Substitutions in a nanobody against a putative methylmalonyl-CoA epimerase

The target, a putative methylmalonyl-CoA epimerase, has this sequence: MNQIDHIAIAVFSIQKTARTFSNLFNWEFSDIEVLPNQGVKVSFASLGDLHIELIEPMSDHSTLHTFLIKRGEGLHHIALKSGDIQADLSQLGELGMQLIQKGAQNGANGKRIAFISPKETSGVLIELCEPLKGEKQEDA

The starting nanobody, numbered sequentially like the target, is: EVQLQASGGGLVQAGGSLRLSCAASRSISDFDAMGWYRQAPGKQRELVASIFDDDRTIYPDSVKGRFAISRDNAENTVYLQMNSLKPEDTAVYYCNTQLDGVFEFWGQGTQVTVSS

Modelled complex:
């Protein structure tokens, strides 16, 4: 858990924000992937060894929309690479971390992900992200 | 670790009223939003009402003016007052909580049946 996989930015519109970042920084964002089970749309840009993820709510009842209404657009979470997400979750529990979810769930490109409550991480929402075999994590 | 208990369903005649309750195992002031959803057989689950921690509410047009969501922080309970019920409101009703833009917790459903 010592490598960043991606940094996620919550936005109302992926298309609008991607255009802004492309114009200012020449970043190129992937085609939008829809994740219905998470109620979000996602798009990724590669910045060297890490990715920037834009996340947009699918509807005004999604959990992400609630976040946007309360806190506005901006940084949402930091995702750390995990070689074995179940082992890492168990280790965090043994270290006294309060885990509010049962285990990993499916994320973008079939990756396994889990979120850690920001209560014990200085208000930073942390995702654990288990890479696909073969170290190819370029697909959104 | 978050447990939600929905209750108050039942059989009611068209035009009648029901009040659903959702009791939480934690303080409801900790959540960003709480809501009610429903699912009829063969249909997708749909939002019925949502209340934010600042008391803003959201209703779809199908229930606006007939349903009212409220909360009681002292009782850790969210309510759905359903008035002027129609047979189309027949469904299993679920309560839900949301936190930090990623965490979502669901209660067991309670059946509401509206007879014509």
């Amino acid at each position: 858990m010592n490598q960043i996989d991606h940094i996620a930015i919550a936005v109302f519109s992926i298309q609008k924000t991607a255009r802004t970042f492309s114009n200012l920084f020449n970043w190129e964002f992937s085609d939008i992937e829809v994740l219905p089970n998470q109620g979000v749309k996602v798009s990724f840009a590669s910045l060297g060894d890490l990715h920037i993820e834009l996340i947009e709510p699918m509807s005004d009842h999604s959990t992400l929309h609630t976040f946007l209404i309360k806190r506005g657009e901006g940084l949402h979470h930091i995702a750390l690479k995990s070689g074995d997400i179940q082992a890492d979750l168990s280790q965090l529990g043994e270290l006294g971390m309060q885990l509010i979810q049962k285990g990993a769930q499916n994320g973008a490109n079939g990756k396994r992900i889990a979120f850690i409550s920001p209560k014990e991480t200085s208000g930073v929402l942390i995702e654990l992200c288990e890479p696909l075999k073969g170290e190819k994590q370029e697909d959104a | 670790e978050v447990q939600l208990q929905a209750s108050g369903g039942g059989l009611v005649q068209a035009g009648g009223s029901l009040r659903l309750s959702c009791a939480a195992s934690r303080s409801i002031s900790d959540f960003d939003a709480m809501g009610w959803y429903r699912q009829a057989p063969g249909k997708q689950r749909e939002l019925v009402a949502s209340i934010f921690d600042d008391d803003r509410t959201i209703y779809p047009d199908s229930v606006k003016g007939r349903f009212a969501i409220s909360r009681d922080n002292a009782e850790n309970t969210v309510y759905l007052q359903m008035n002027s019920l129609k047979p189309e409101d027949t469904a299993v009703y679920y309560c839900n909580t949301q936190l930090d833009g990623v965490f979502e917790f669901w209660g067991q459903g309670t059946q509401v049946t509206v007879s014509s």

All structures and outcomes here are computed predictions, and no binding has been measured.

Trial 1. G101P + F105L alters CDR3 of the starting nanobody, the initial reference for comparison. G101 grazes target T63, L64, F67 and H76, while F105 rests on target I100. The pair is predicted to diminish binding and is discarded. No reliable pose emerges; proline may restrict a backbone that needs glycine's freedom, though the lost aromatic ring could also matter.

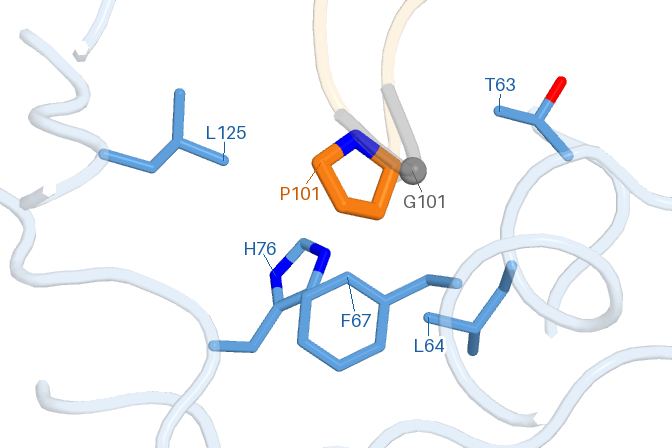
G101P near target T63, L64, F67 and H76, with the old side chain gray, the new one orange and target residues blue. Dashes in these pictures mark polar contacts in a single prediction; the discussion ignores those that don't recur across predictions.

Trial 2. A33E + F103L changes a CDR1 alanine skimming target T66 and a CDR3 ring lying against target I100, Q101, F115, S117 and L125. This variant is expected to be a weaker binder, and it cannot be placed with confidence. Leucine may cover that largely nonpolar patch poorly, or glutamate may be costly to bury.

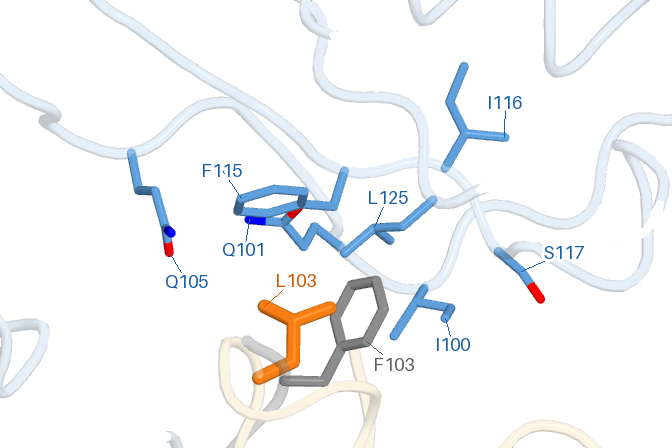
F103L beside target I100, Q101, F115 and L125.

Trial 3. V102L + F103W enlarges neighboring CDR3 residues that both contact target F115 and L125. The change is expected to reduce affinity. The binding mode becomes uncertain, perhaps because the added bulk crowds a closely fitting loop.

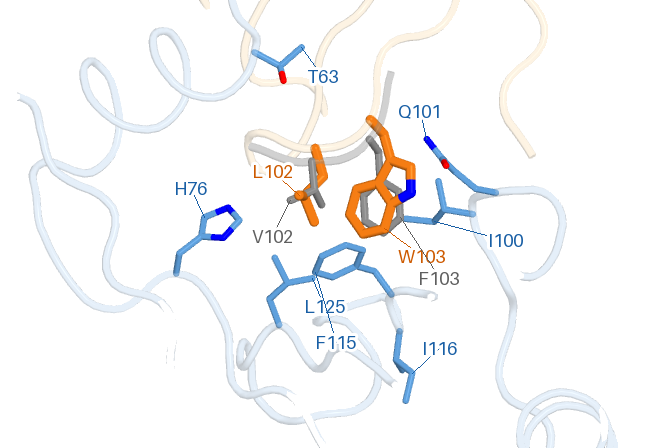
V102L + F103W near target I100, F115 and L125.

Trial 4. F52L + D53A trims CDR2, where F52 lies against target T66 and I69 and D53 forms a salt bridge with target K70. The result is expected to be a stronger binder and becomes the reference. L52 and A53 keep the packing, although binder D32, A53 and D100 now lack the earlier salt bridges. D32 shifts onto target T66 and F67, and the binder's D30 backbone hydrogen-bonds to K70. Smaller side chains may let CDR1 settle better against this target helix.

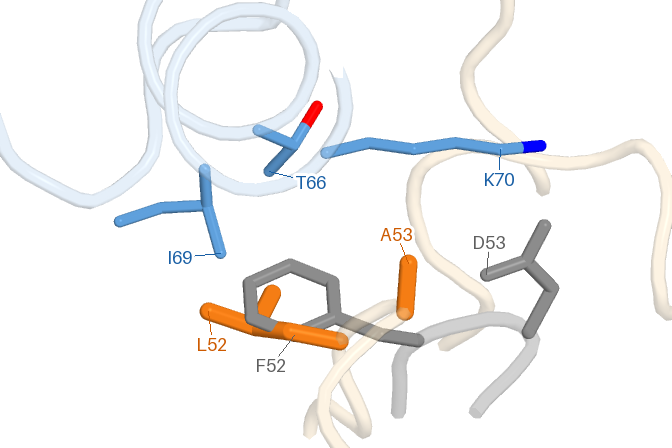
F52L + D53A beside target T66, I69 and K70.

Trial 5. L52W + V102L adds bulk at L52, which touches target T66 and I69, and at V102, in the patch around target F115. The pair is predicted to diminish binding sharply. No dependable pose remains. Leucine at 102 also accompanied that result in trial 3, making it a suspect, though tryptophan may crowd the helix too.

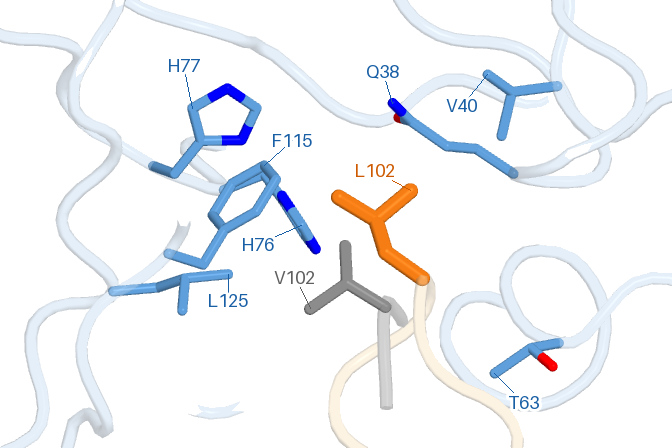
V102L among target H76, F115 and L125.

Trial 6. Q98H + D100Y changes CDR3. Binder Q98 touches target T63 and hydrogen-bonds to T66 and the H61 backbone; D100 rests on target P118, its backbone bonding to H76. The combination is expected to enhance affinity greatly and is carried forward as the reference. H98 retains the threonine contacts, Y100 adds packing on target I100, and binder G101 gains a backbone-to-backbone hydrogen bond with target L64. An aromatic ring probably suits the nonpolar I100 and P118 better than a carboxylate, but neither substitution is tested alone.

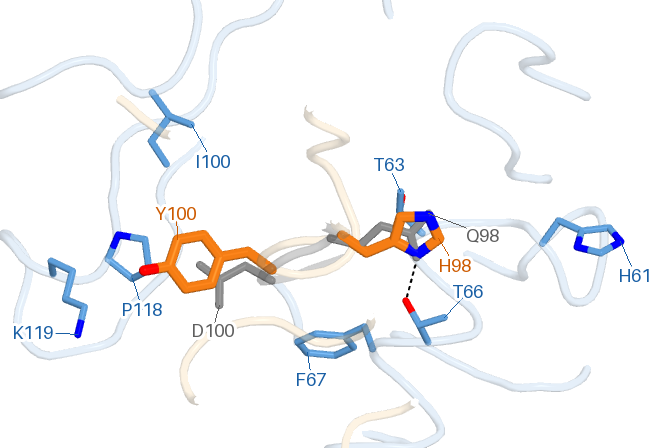
Q98H + D100Y near target T63, T66, I100 and P118.

Trial 7. L52P + R56L alters CDR2, where L52 now only brushes target T66 and I69, and R56 brushes I69. A weaker binder is expected. P52 makes only glancing contact, L56 has no lasting partner, and the binder's D30 backbone loses its bond to target K70. Proline may reshape the loop, and a new salt bridge from binder D32 to target R71 apparently does not compensate.

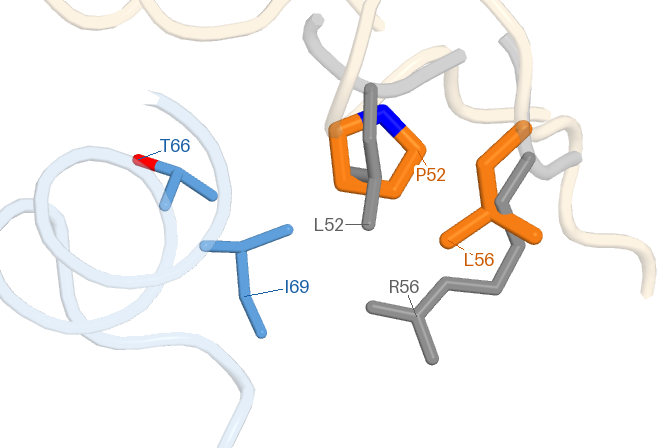
L52P + R56L beside target T66 and I69.

Trial 8. G101L + F103L replaces the glycine whose backbone bonds to target T63 and L64 and the ring covering target I100, Q101 and F115. These substitutions are expected to reduce affinity substantially. The complex no longer has a well-defined arrangement, plausibly because a side chain at 101 obstructs the close backbone approach while leucine at 103 offers less surface.

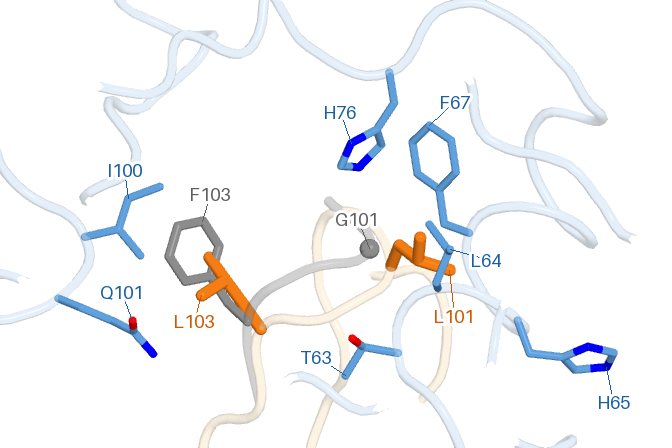
G101L + F103L laid onto the earlier design's pose, near target T63, L64, I100 and Q101.

Trial 9. G101A + F103I revisits the same backbone bonds and aromatic contact with different aliphatic residues. The variant is expected to be a much weaker binder, again without a trustworthy pose. Even a methyl group may be too much at 101, although the simultaneous loss of F103 prevents a firm conclusion.

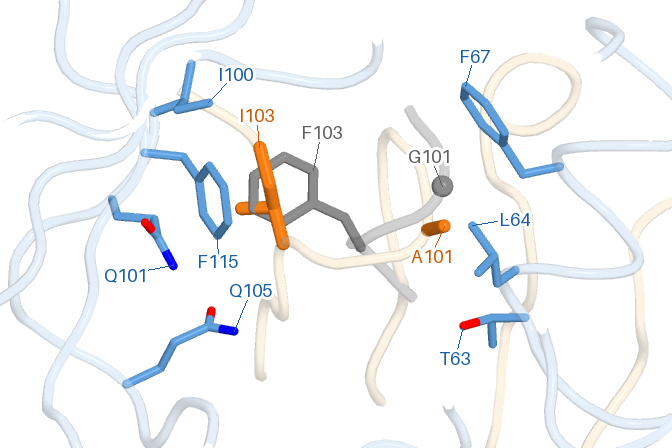
G101A + F103I near target T63, L64, I100 and F115.

Trial 10. V102I + F103Y makes conservative changes to the CDR3 residues that meet target F115. The pair is predicted to diminish binding. Yet I102 extends to target H76 and L125, Y103 keeps the old ring's partners, and the only loss is binder E1's packing on target I100. These contacts do not readily explain the outcome.

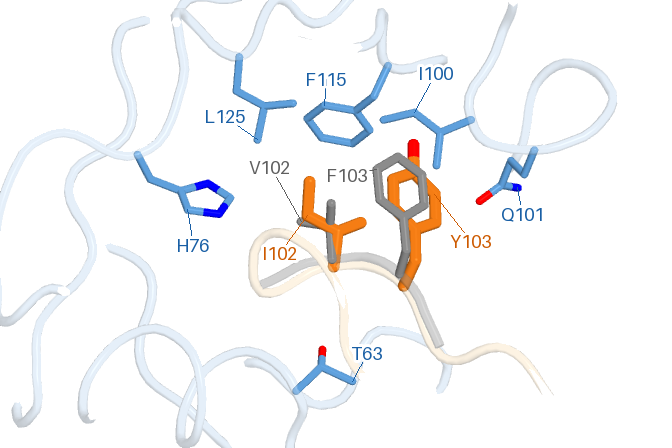
V102I + F103Y beside target H76, I100, F115 and L125.

Trial 11. A33T + F105N puts polar groups in place of CDR1's A33, now against target T66, and CDR3's F105, against target I100. A large reduction in affinity is expected, and the nanobody finds no convincing placement. Asparagine is probably a poor partner for isoleucine, and branched threonine may fit awkwardly at 33.

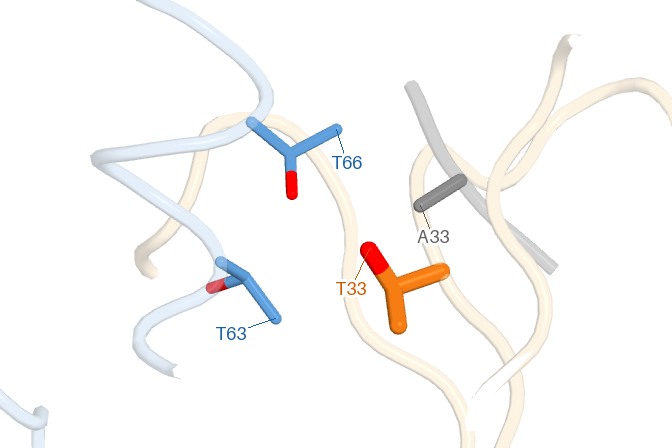
A33T near target T63 and T66.

Trial 12. Y100F + F103W exchanges CDR3 rings: Y100 lies on target I100 and P118, and F103 on I100, Q101 and F115. This is predicted to diminish binding markedly. Both new rings still pack, and W103 hydrogen-bonds to target Q101, but the backbone bonds from binder 100 to target H76 and from binder G101 to target L64 disappear. The loop may shift, trading backbone fit for side-chain contact.

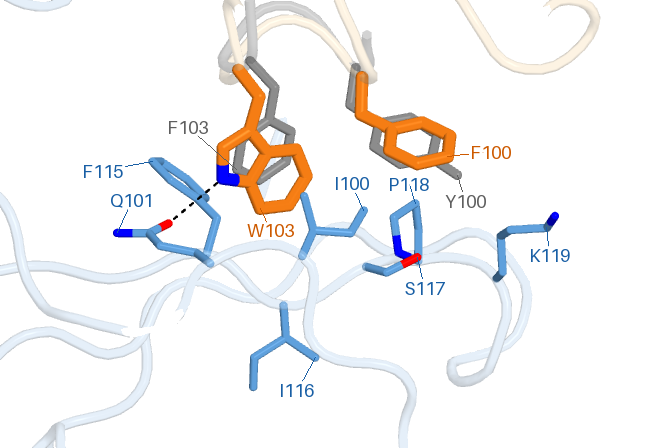
Y100F + F103W near target I100, Q101, F115 and P118.

Trial 13. R26Y + A53E replaces a CDR1 arginine near the like-charged target K119 and the CDR2 alanine against target K70. The design is expected to be a far weaker binder. Y26 meets target Q98 and hydrogen-bonds to S117, while E53 packs on K70 without a salt bridge. The backbones of binder S29 and D30 release K70, suggesting that disturbing CDR1 outweighs any relief of repulsion.

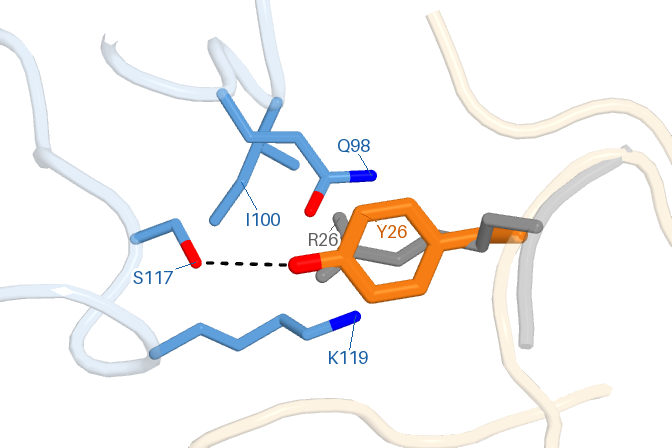
R26Y near target Q98, S117 and K119, with the old binder laid onto the new pose.

Trial 14. R26W + H98T again replaces the arginine near target K119, along with CDR3's histidine on target T63 and T66. The pair is expected to reduce affinity considerably. T98 preserves the histidine's contacts, W26 spreads over target Q98, L99, I100 and S117, and the binder's N-terminus gains backbone bonds. The contacts leave this decline unexplained.

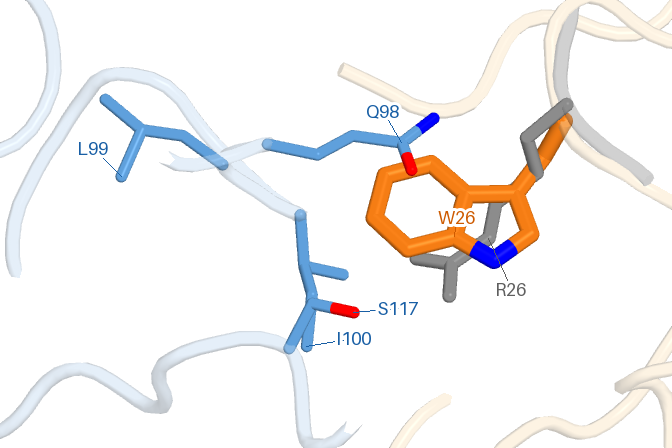
R26W near target Q98, L99, I100 and S117, with the old binder laid onto the new pose.

Trial 15. D32R + Y100F reverses a CDR1 charge beside target T66 and F67 and removes the hydroxyl from the ring on target I100 and P118. A much weaker binder is expected, with no credible pose. Arginine may be repelled by target K70 and R71, though Y100F also featured in the large decline of trial 12.

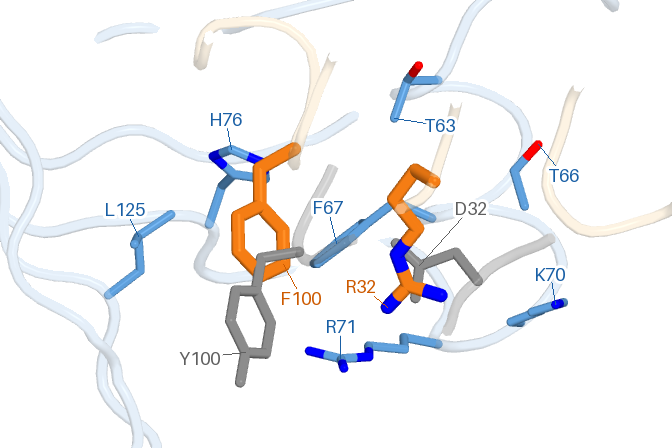
D32R + Y100F near target T66, F67, K70 and H76.

Trial 16. A33M + D54K lengthens the CDR1 residue on target T66 and reverses the charge of a CDR2 residue grazing target I69. The pair is predicted to boost binding and becomes the reference. M33 stays on T66, K54 has no persistent target contact, and binder E1 trades packing on target I100 for a backbone bond with L99. Flexible, nonpolar methionine may fit where glutamate and threonine seem not to, but its contribution is not isolated.

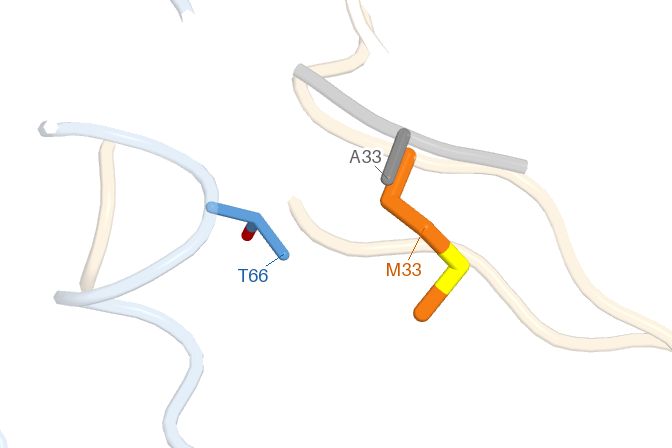
A33M beside target T66.

The best design carries A33M + F52L + D53A + D54K + Q98H + D100Y and is expected to be a much stronger binder than the starting nanobody, with a confidently modelled interface. Its sequence is: EVQLQASGGGLVQAGGSLRLSCAASRSISDFDMMGWYRQAPGKQRELVASILAKDRTIYPDSVKGRFAISRDNAENTVYLQMNSLKPEDTAVYYCNTHLYGVFEFWGQGTQVTVSS

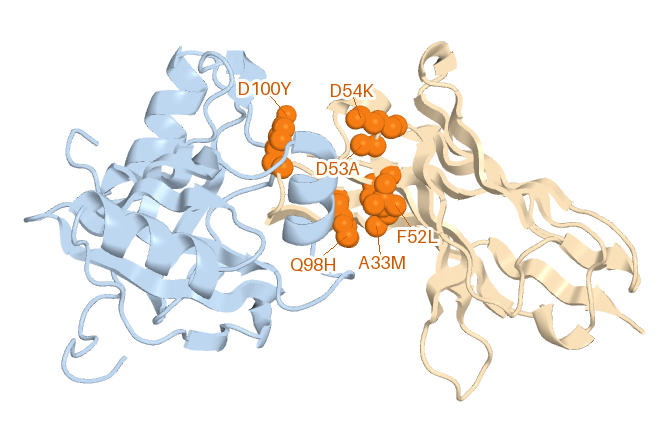
The final complex, with the target pale blue, the binder pale orange and side chains that differ from the start as orange spheres.

Against the target's nonpolar patch of I100, F115, P118 and L125, the predictions favor tyrosine at binder 100, compact valine at 102 and phenylalanine at 103 and 105. They also favor glycine at 101, whose backbone bonds to target T63 and L64. Along the target helix from T63 to K70, the preferred binder has histidine at 98, methionine at 33, aspartate at 32 and modest nonpolar residues at 52 and 53, with the CDR1 backbone bonding to K70.

Because every trial pairs substitutions, individual preferences remain inferences. The predictions argue against a side chain at binder 101, extra bulk at 102, replacing the CDR3 rings, aromatics at 26 and arginine at 32. Above all, they favor preserving the backbone hydrogen bonds over adding salt bridges or further packing.